The target is a type II toxin-antitoxin system RelE/ParE family toxin from Microcystis.

Target sequence: MPKNDQIRLLEALDTLISDSTKLDIKPLYGRDELRLRVGKYRVLFFEDRDNNLYVITTIKPRGDVYK

Starting minibinder sequence: SPNTRYVLVFPNDAKAVNDKTLEKAIKRAMAVVKANKGKDPKVIERKLARELRKLLKDVPVTVTVEAIERVDEKGRRTIYFLIHFRDPNQ

This is the structural model for those sequences.
Amino acid sequence: MPKNDQIRLLEALDTLISDSTKLDIKPLYGRDELRLRVGKYRVLFFEDRDNNLYVITTIKPRGDVYK
Amino acid sequence: SPNTRYVLVFPNDAKAVNDKTLEKAIKRAMAVVKANKGKDPKVIERKLARELRKLLKDVPVTVTVEAIERVDEKGRRTIYFLIHFRDPNQ
């Protein structure tokens, strides 16, 4: 992942943790994971609330995130 | 500290790591973080790398882990662990 995209990703993740209402987040139909849009990428993630832990499972260009 | 938040990040850019292997890696990484909450992020980083290399010893990838600590304006700590799997021939 290019350095600028990494920086942009970390900024979006900071926002997710602080105030998810400012992000484009949608649940995936029939899955436990949530989707976040960051520029040309789609990010799949879930939260383990009991442990204050977020897990980013996929970072892919638009249109093929779940492959 | 109960205010420390952890983020595991799997960019998932290696062909040799299929969905089943990634699921195992995620579960193992989560277990490592849960067991080591509150420790120095560098200690957790090394433990993550060691456990994932052990798990993936028969998979042709290089495993690296980078811990990045960020602190917001309210003093809340977030520890990001960037977990990279790289094909040695890509």

Every structure and binding outcome here is a computed prediction, and none comes from measurement.

## Candidate 1: Leu22His

Leu22His, in the binder's first helix, is predicted to boost binding over the starting design. The leucine only grazes target Thr57, whereas the histidine forms a hydrogen bond to that residue's backbone. An imidazole ring can engage a peptide group in a way that a hydrocarbon cannot, which may contribute to the gain. This candidate becomes the current lead.

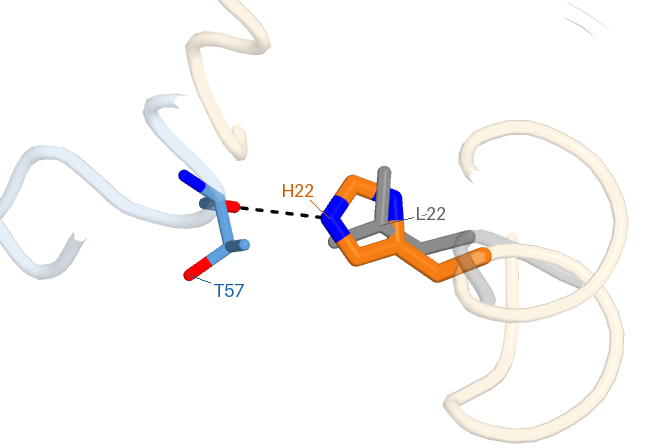
Leu22His beside target Thr57, with the old side chain in gray, the new one in orange and the target residue in blue. The close-ups each come from a single predicted structure, whose polar contacts are dashed; a bond that most other predictions lack is treated as absent in the text.

## Candidate 2: Lys37His

The predicted effect of Lys37His, in a binder loop, is neutral. Lysine rests against target Asn51 and hydrogen-bonds to its backbone; histidine keeps the bond but gives up the packing. The salt bridge from binder Lys34 to target Asp48 also disappears, suggesting that neither lost contact contributes much. The current lead retains Lys37.

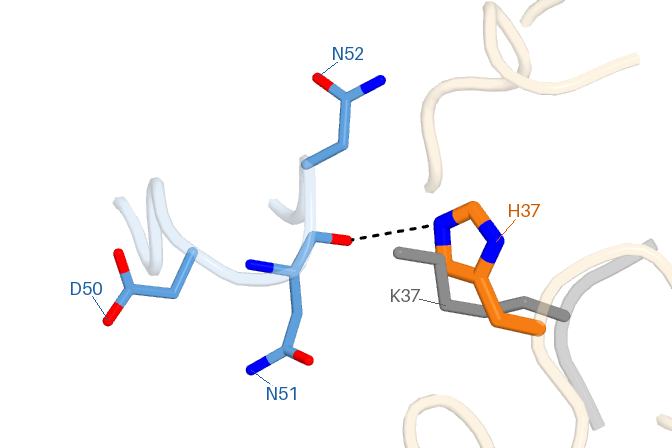
Lys37His with target Asp50, Asn51 and Asn52.

## Candidate 3: Ala16Ser

Ala16Ser is predicted to leave binding about the same. Neither residue makes a lasting contact with the target from this binder loop, so the added hydroxyl has no evident partner across the interface. The mutation is not carried forward.

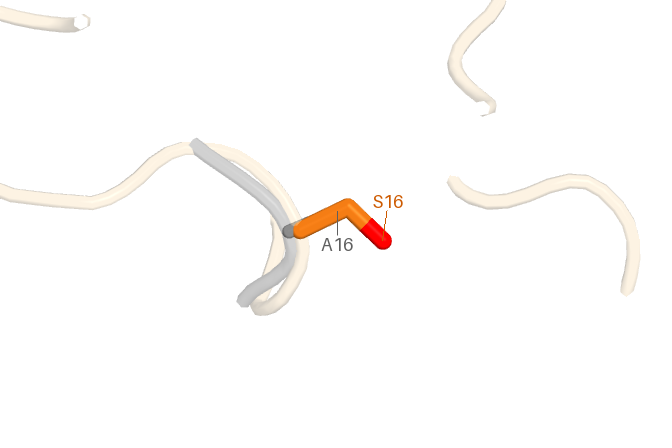
Ala16Ser, with no target residue near enough to appear.

## Candidate 4: Phe10Ile

With Phe10Ile, in the binder's first strand, the candidate is comparable to the current lead by the score. Both residues pair with target Ile56 through backbone hydrogen bonding, which needs no aromatic ring. Binder His22, meanwhile, loses its bond to target Thr57 without an apparent penalty, so that bond alone may not explain the benefit of histidine. Phe10 stays.

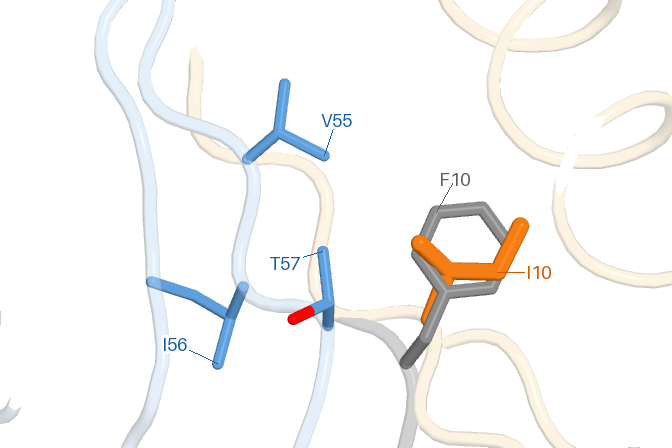
Phe10Ile alongside target Val55, Ile56 and Thr57.

## Candidate 5: Leu8Ile

The Leu8Ile candidate, altered in the same strand, is predicted to bind about as well as the current lead. Leucine lies against target Leu53 and Val55. Isoleucine, which branches closer to the main chain, keeps only Leu53 of that pair, while binder Lys34 gains contact with target Leu53. Backbone pairing with target Tyr54 and Ile56 survives and may matter more than the exact shape of the side chain. Leu8 is retained.

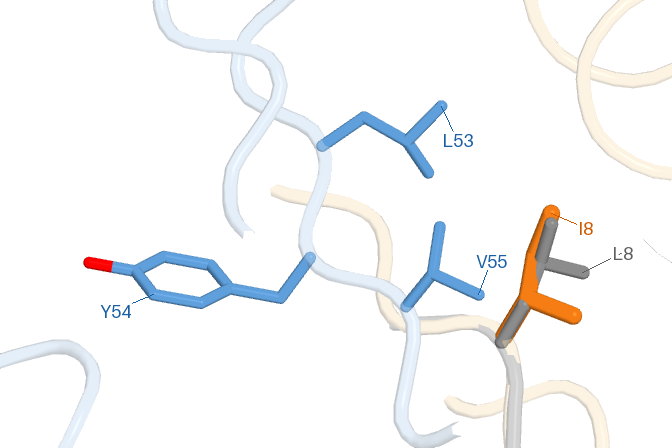
Leu8Ile with target Leu53, Tyr54 and Val55.

## Candidate 6: Lys37Arg

Lys37Arg makes no appreciable difference to predicted binding. Arginine preserves the loop's positive charge and its hydrogen bond to the backbone of target Asn51, though it no longer nestles against that residue. Elsewhere, binder Thr4 gains a backbone hydrogen bond to target Asn52, and binder Arg5 settles against the same asparagine. These shifts bring no net advantage, and the current lead stands.

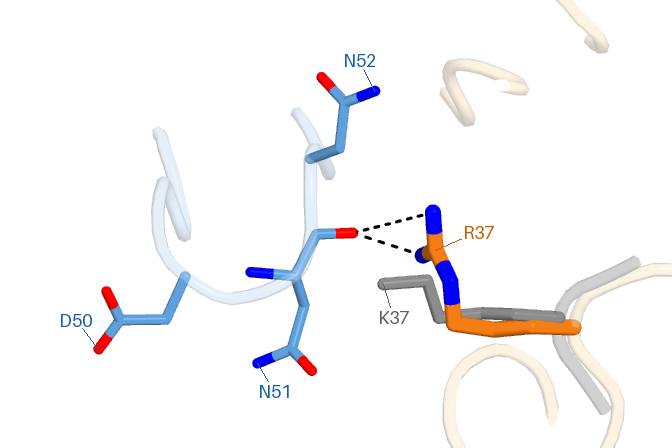
Lys37Arg near target Asp50, Asn51 and Asn52.

## Candidate 7: Lys37Thr

For Lys37Thr, the predicted effect is again neutral. The shorter threonine gives up both the hydrogen bond and the packing with target Asn51, leaving it without a persistent partner. Since lysine, histidine, arginine and threonine all fare alike, this loop contact appears dispensable, perhaps because water serves the exposed backbone equally well. The lysine is left in place.

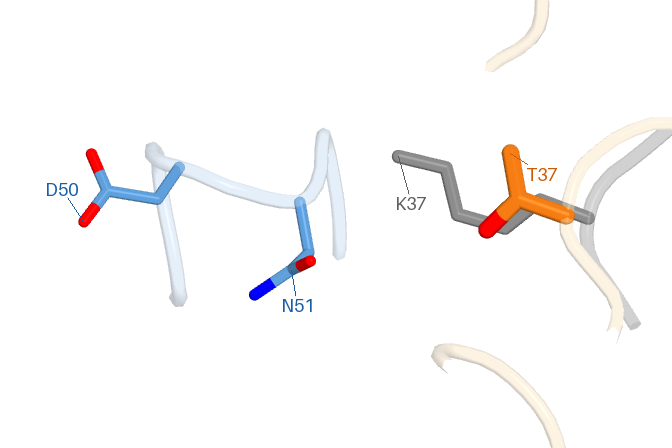
Lys37Thr with target Asp50 and Asn51.

## Candidate 8: Pro11Phe

Pro11Phe, in the binder's first strand, yields a candidate that is predicted to bind better. Proline makes only glancing contact with target Ile59, but phenylalanine fits against Ile59 and reaches target Met1 and Leu9 as well. These side chains form a nonpolar patch, and covering it with a large ring is a likely source of the gain. Removing proline may also suit the strand's geometry. Phe11 joins His22 in the current lead.

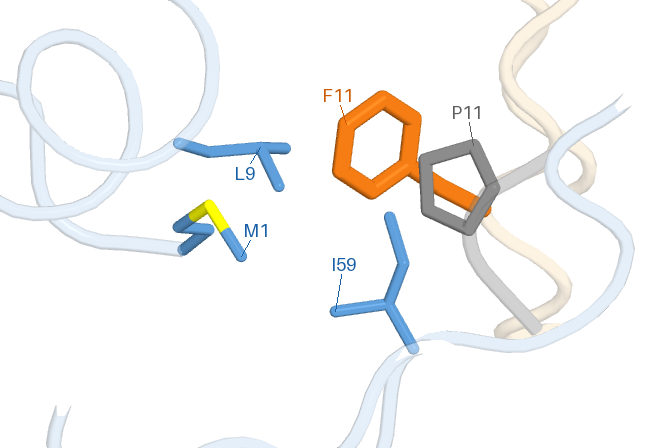
Pro11Phe with target Met1, Leu9 and Ile59.

## Candidate 9: Arg5Pro

The predicted effect of Arg5Pro, in the loop leading into the binder's first strand, is positive. Arginine leans on target Ile17; proline keeps that contact and adds target Asn52, while binder Asn3 gains a backbone hydrogen bond to that asparagine. Because proline restricts backbone rotation, it may hold this stretch in a shape that suits the target. The mutation is carried forward with His22 and Phe11.

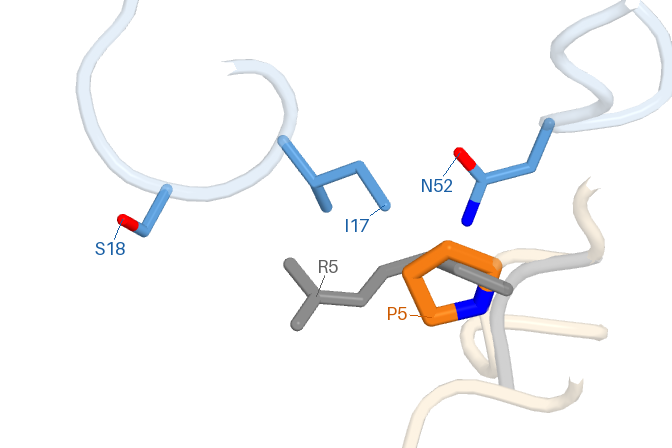
Arg5Pro with target Ile17, Ser18 and Asn52.

## Candidate 10: Lys34Ser

Lys34Ser, in the binder's first helix, leaves the candidate level with the current lead by the score. Lysine forms a salt bridge with target Asp48 and lies along target Asn51, and serine replaces these contacts with a hydrogen bond to Asn51. Binder Pro5 also loses its packing with target Asn52. The new bond may compensate, or the lost contacts may be worth little, as exposed salt bridges often are. Lys34 stays.

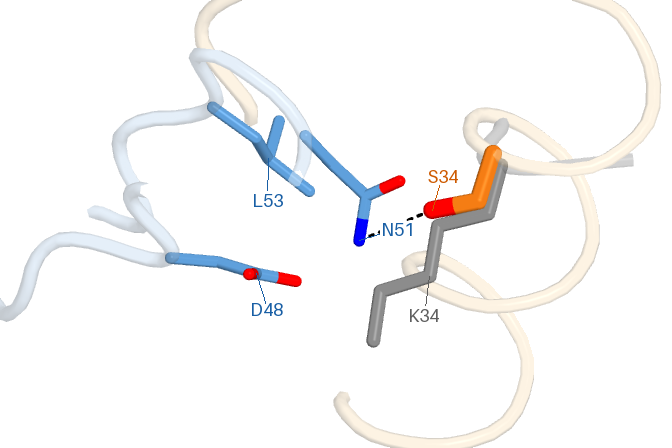
Lys34Ser beside target Asp48, Asn51 and Leu53.

## Candidate 11: Thr78Ile

Thr78Ile, in the binder's third strand, is predicted neither to boost nor to diminish binding. Threonine just brushes target Ile17, whereas isoleucine sits against both Ile17 and Asp14 on the target helix. The contacts do not explain why this fuller packing brings no benefit. The current lead keeps Thr78.

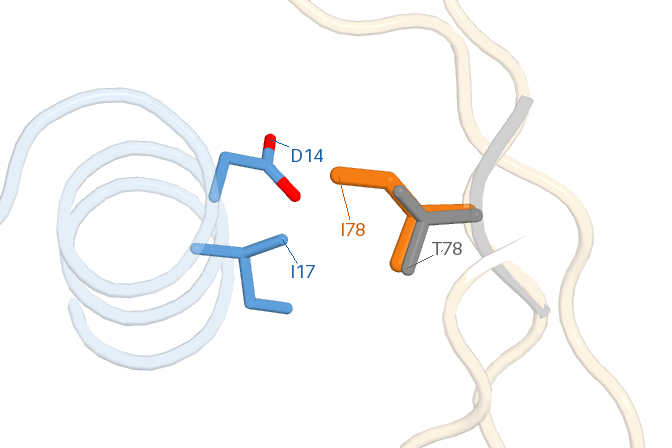
Thr78Ile with target Asp14 and Ile17.

## Candidate 12: Met30Val

With Met30Val, in the binder's first helix, predicted binding is essentially unchanged. The long, flexible methionine spans target Phe46, Asp48, Leu53 and Val55, of which the compact valine reaches only Leu53. Binder Thr78 gains contact with target Ile17, though it is unclear whether this offsets anything. A residue with many neighbors can evidently still be replaceable. The mutation is not adopted.

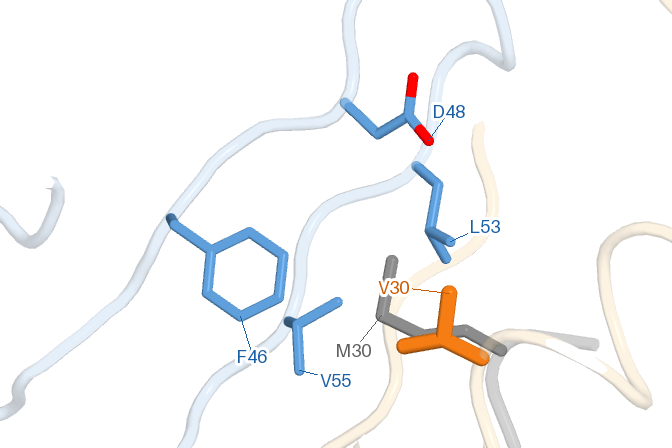
Met30Val with target Phe46, Asp48, Leu53 and Val55.

## Candidate 13: Asn3Gln

Asn3Gln, in the loop near the binder's amino terminus, has a neutral predicted effect. Glutamine lengthens the side chain by a methylene group and keeps the backbone hydrogen bond to target Asn52. The extra reach finds no new partner, and Asn3 remains.

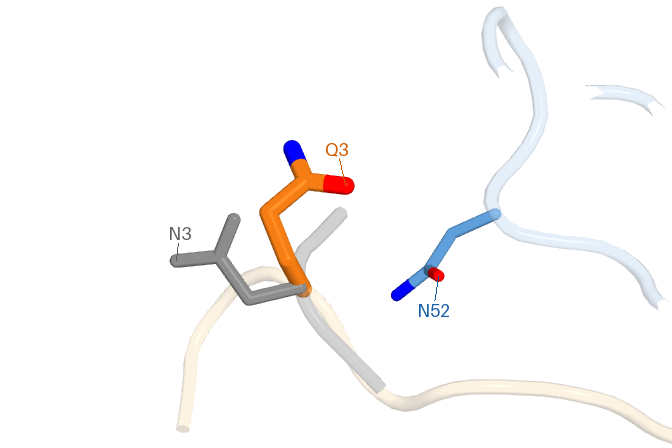
Asn3Gln next to target Asn52.

## Candidate 14: Phe11Tyr

The Phe11Tyr candidate is on a par with the current lead by the score. From the binder's first strand, tyrosine covers target Met1, Leu9 and Ile59 just as phenylalanine does. The shared ring therefore seems to be the useful feature, with the hydroxyl merely tolerated. Phe11 is kept.

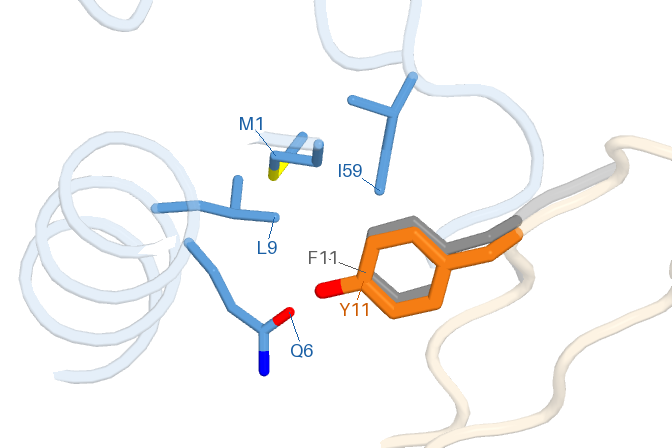
Phe11Tyr among target Met1, Gln6, Leu9 and Ile59.

## Candidate 15: Asp19Ser

Asp19Ser, in the binder's first helix, is predicted to have little effect on binding. Neither aspartate nor serine engages the target consistently, so removing the negative charge breaks no interaction across the interface. The current lead is unchanged.

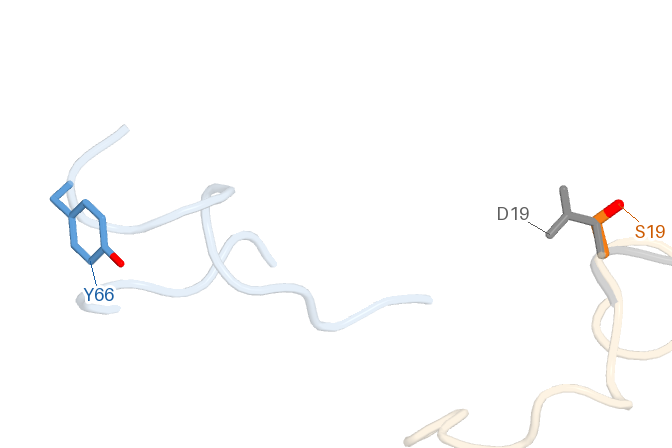
Asp19Ser with target Tyr66.

## Candidate 16: Asn3His

A binder carrying Asn3His is predicted to bind no better and no worse than the current lead. The backbone hydrogen bond to target Asn52 persists with histidine, as it does with glutamine. This loop contact seems to depend more on where the chain lies than on which of these side chains it bears. Asn3 is again retained.

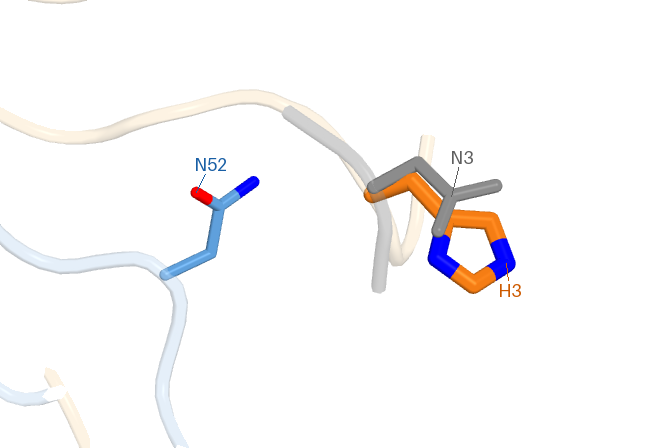
Asn3His beside target Asn52.

## Candidate 17: Arg70Val

Arg70Val, in the binder's second strand, is predicted to diminish binding sharply. Arginine stretches across Leu10 and Asp14 on the target helix and forms a salt bridge with Asp14. Valine, short and uncharged, retains only a faint contact with the aspartate. The large penalty probably reflects the loss of charge pairing and packing, although this mutation cannot separate the two. The current lead keeps Arg70.

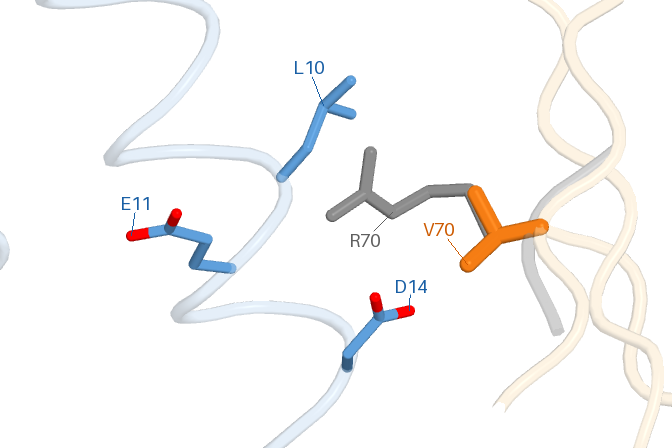
Arg70Val with target Leu10, Glu11 and Asp14.

## Candidate 18: Phe10Met

The predicted effect of Phe10Met, in the binder's first strand, is negligible. Phenylalanine rests on target Val55, whereas methionine lies against target Ile56 and Thr57, and binder Ile26 loses contact with target Phe46. As with isoleucine at this position, backbone pairing with target Ile56 holds, which may explain the tolerance. The mutation is not carried forward.

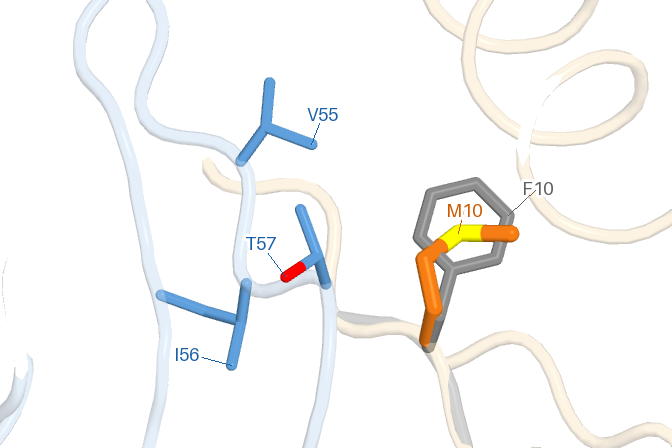
Phe10Met alongside target Val55, Ile56 and Thr57.

## The resulting design

The best design overall is candidate 9, which combines Arg5Pro, Pro11Phe and Leu22His. It is predicted to bind far better than the starting design, and its interface is modelled with confidence.

Final sequence: SPNTPYVLVFFNDAKAVNDKTHEKAIKRAMAVVKANKGKDPKVIERKLARELRKLLKDVPVTVTVEAIERVDEKGRRTIYFLIHFRDPNQ

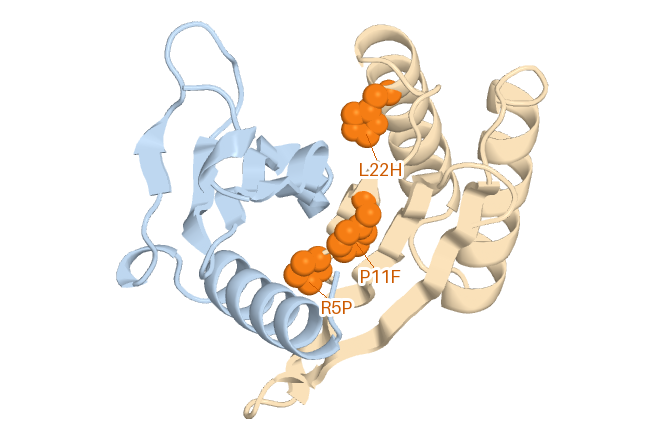
The final complex, with the target in pale blue, the binder in pale orange and the side chains that differ from the start as orange spheres.

## What the target wants from a binder

The predictions favor a binder that pairs its own strand with the target's. The backbones of binder Tyr6, Leu8 and Phe10 hydrogen-bond along target Asn52, Tyr54 and Ile56, while the hydrophobic side chains of binder positions 7 to 10 cover the target from Leu53 to Ile56. The nonpolar replacements tried at positions 8 and 10 are tolerated. At the ends of this segment, the favored binder residues are proline at position 5, against target Ile17 and Asn52, and phenylalanine or tyrosine at position 11, over target Met1, Leu9 and Ile59.

Facing the target helix, the predictions favor the long, positively charged arginine at binder position 70, paired with target Asp14. Binder Tyr80 also hydrogen-bonds to that aspartate and covers target Leu10 and Leu13, though its importance is untested. In the binder's first helix, histidine is preferred to leucine at position 22, near the backbone of target Thr57.

The main thing to avoid, by these predictions, is a short, uncharged residue such as valine at binder position 70. The salt bridge from binder Lys34, by contrast, can be lost at no evident cost, and the mutations tried at binder positions 3, 16, 19, 30, 37 and 78 leave predicted binding much as it is.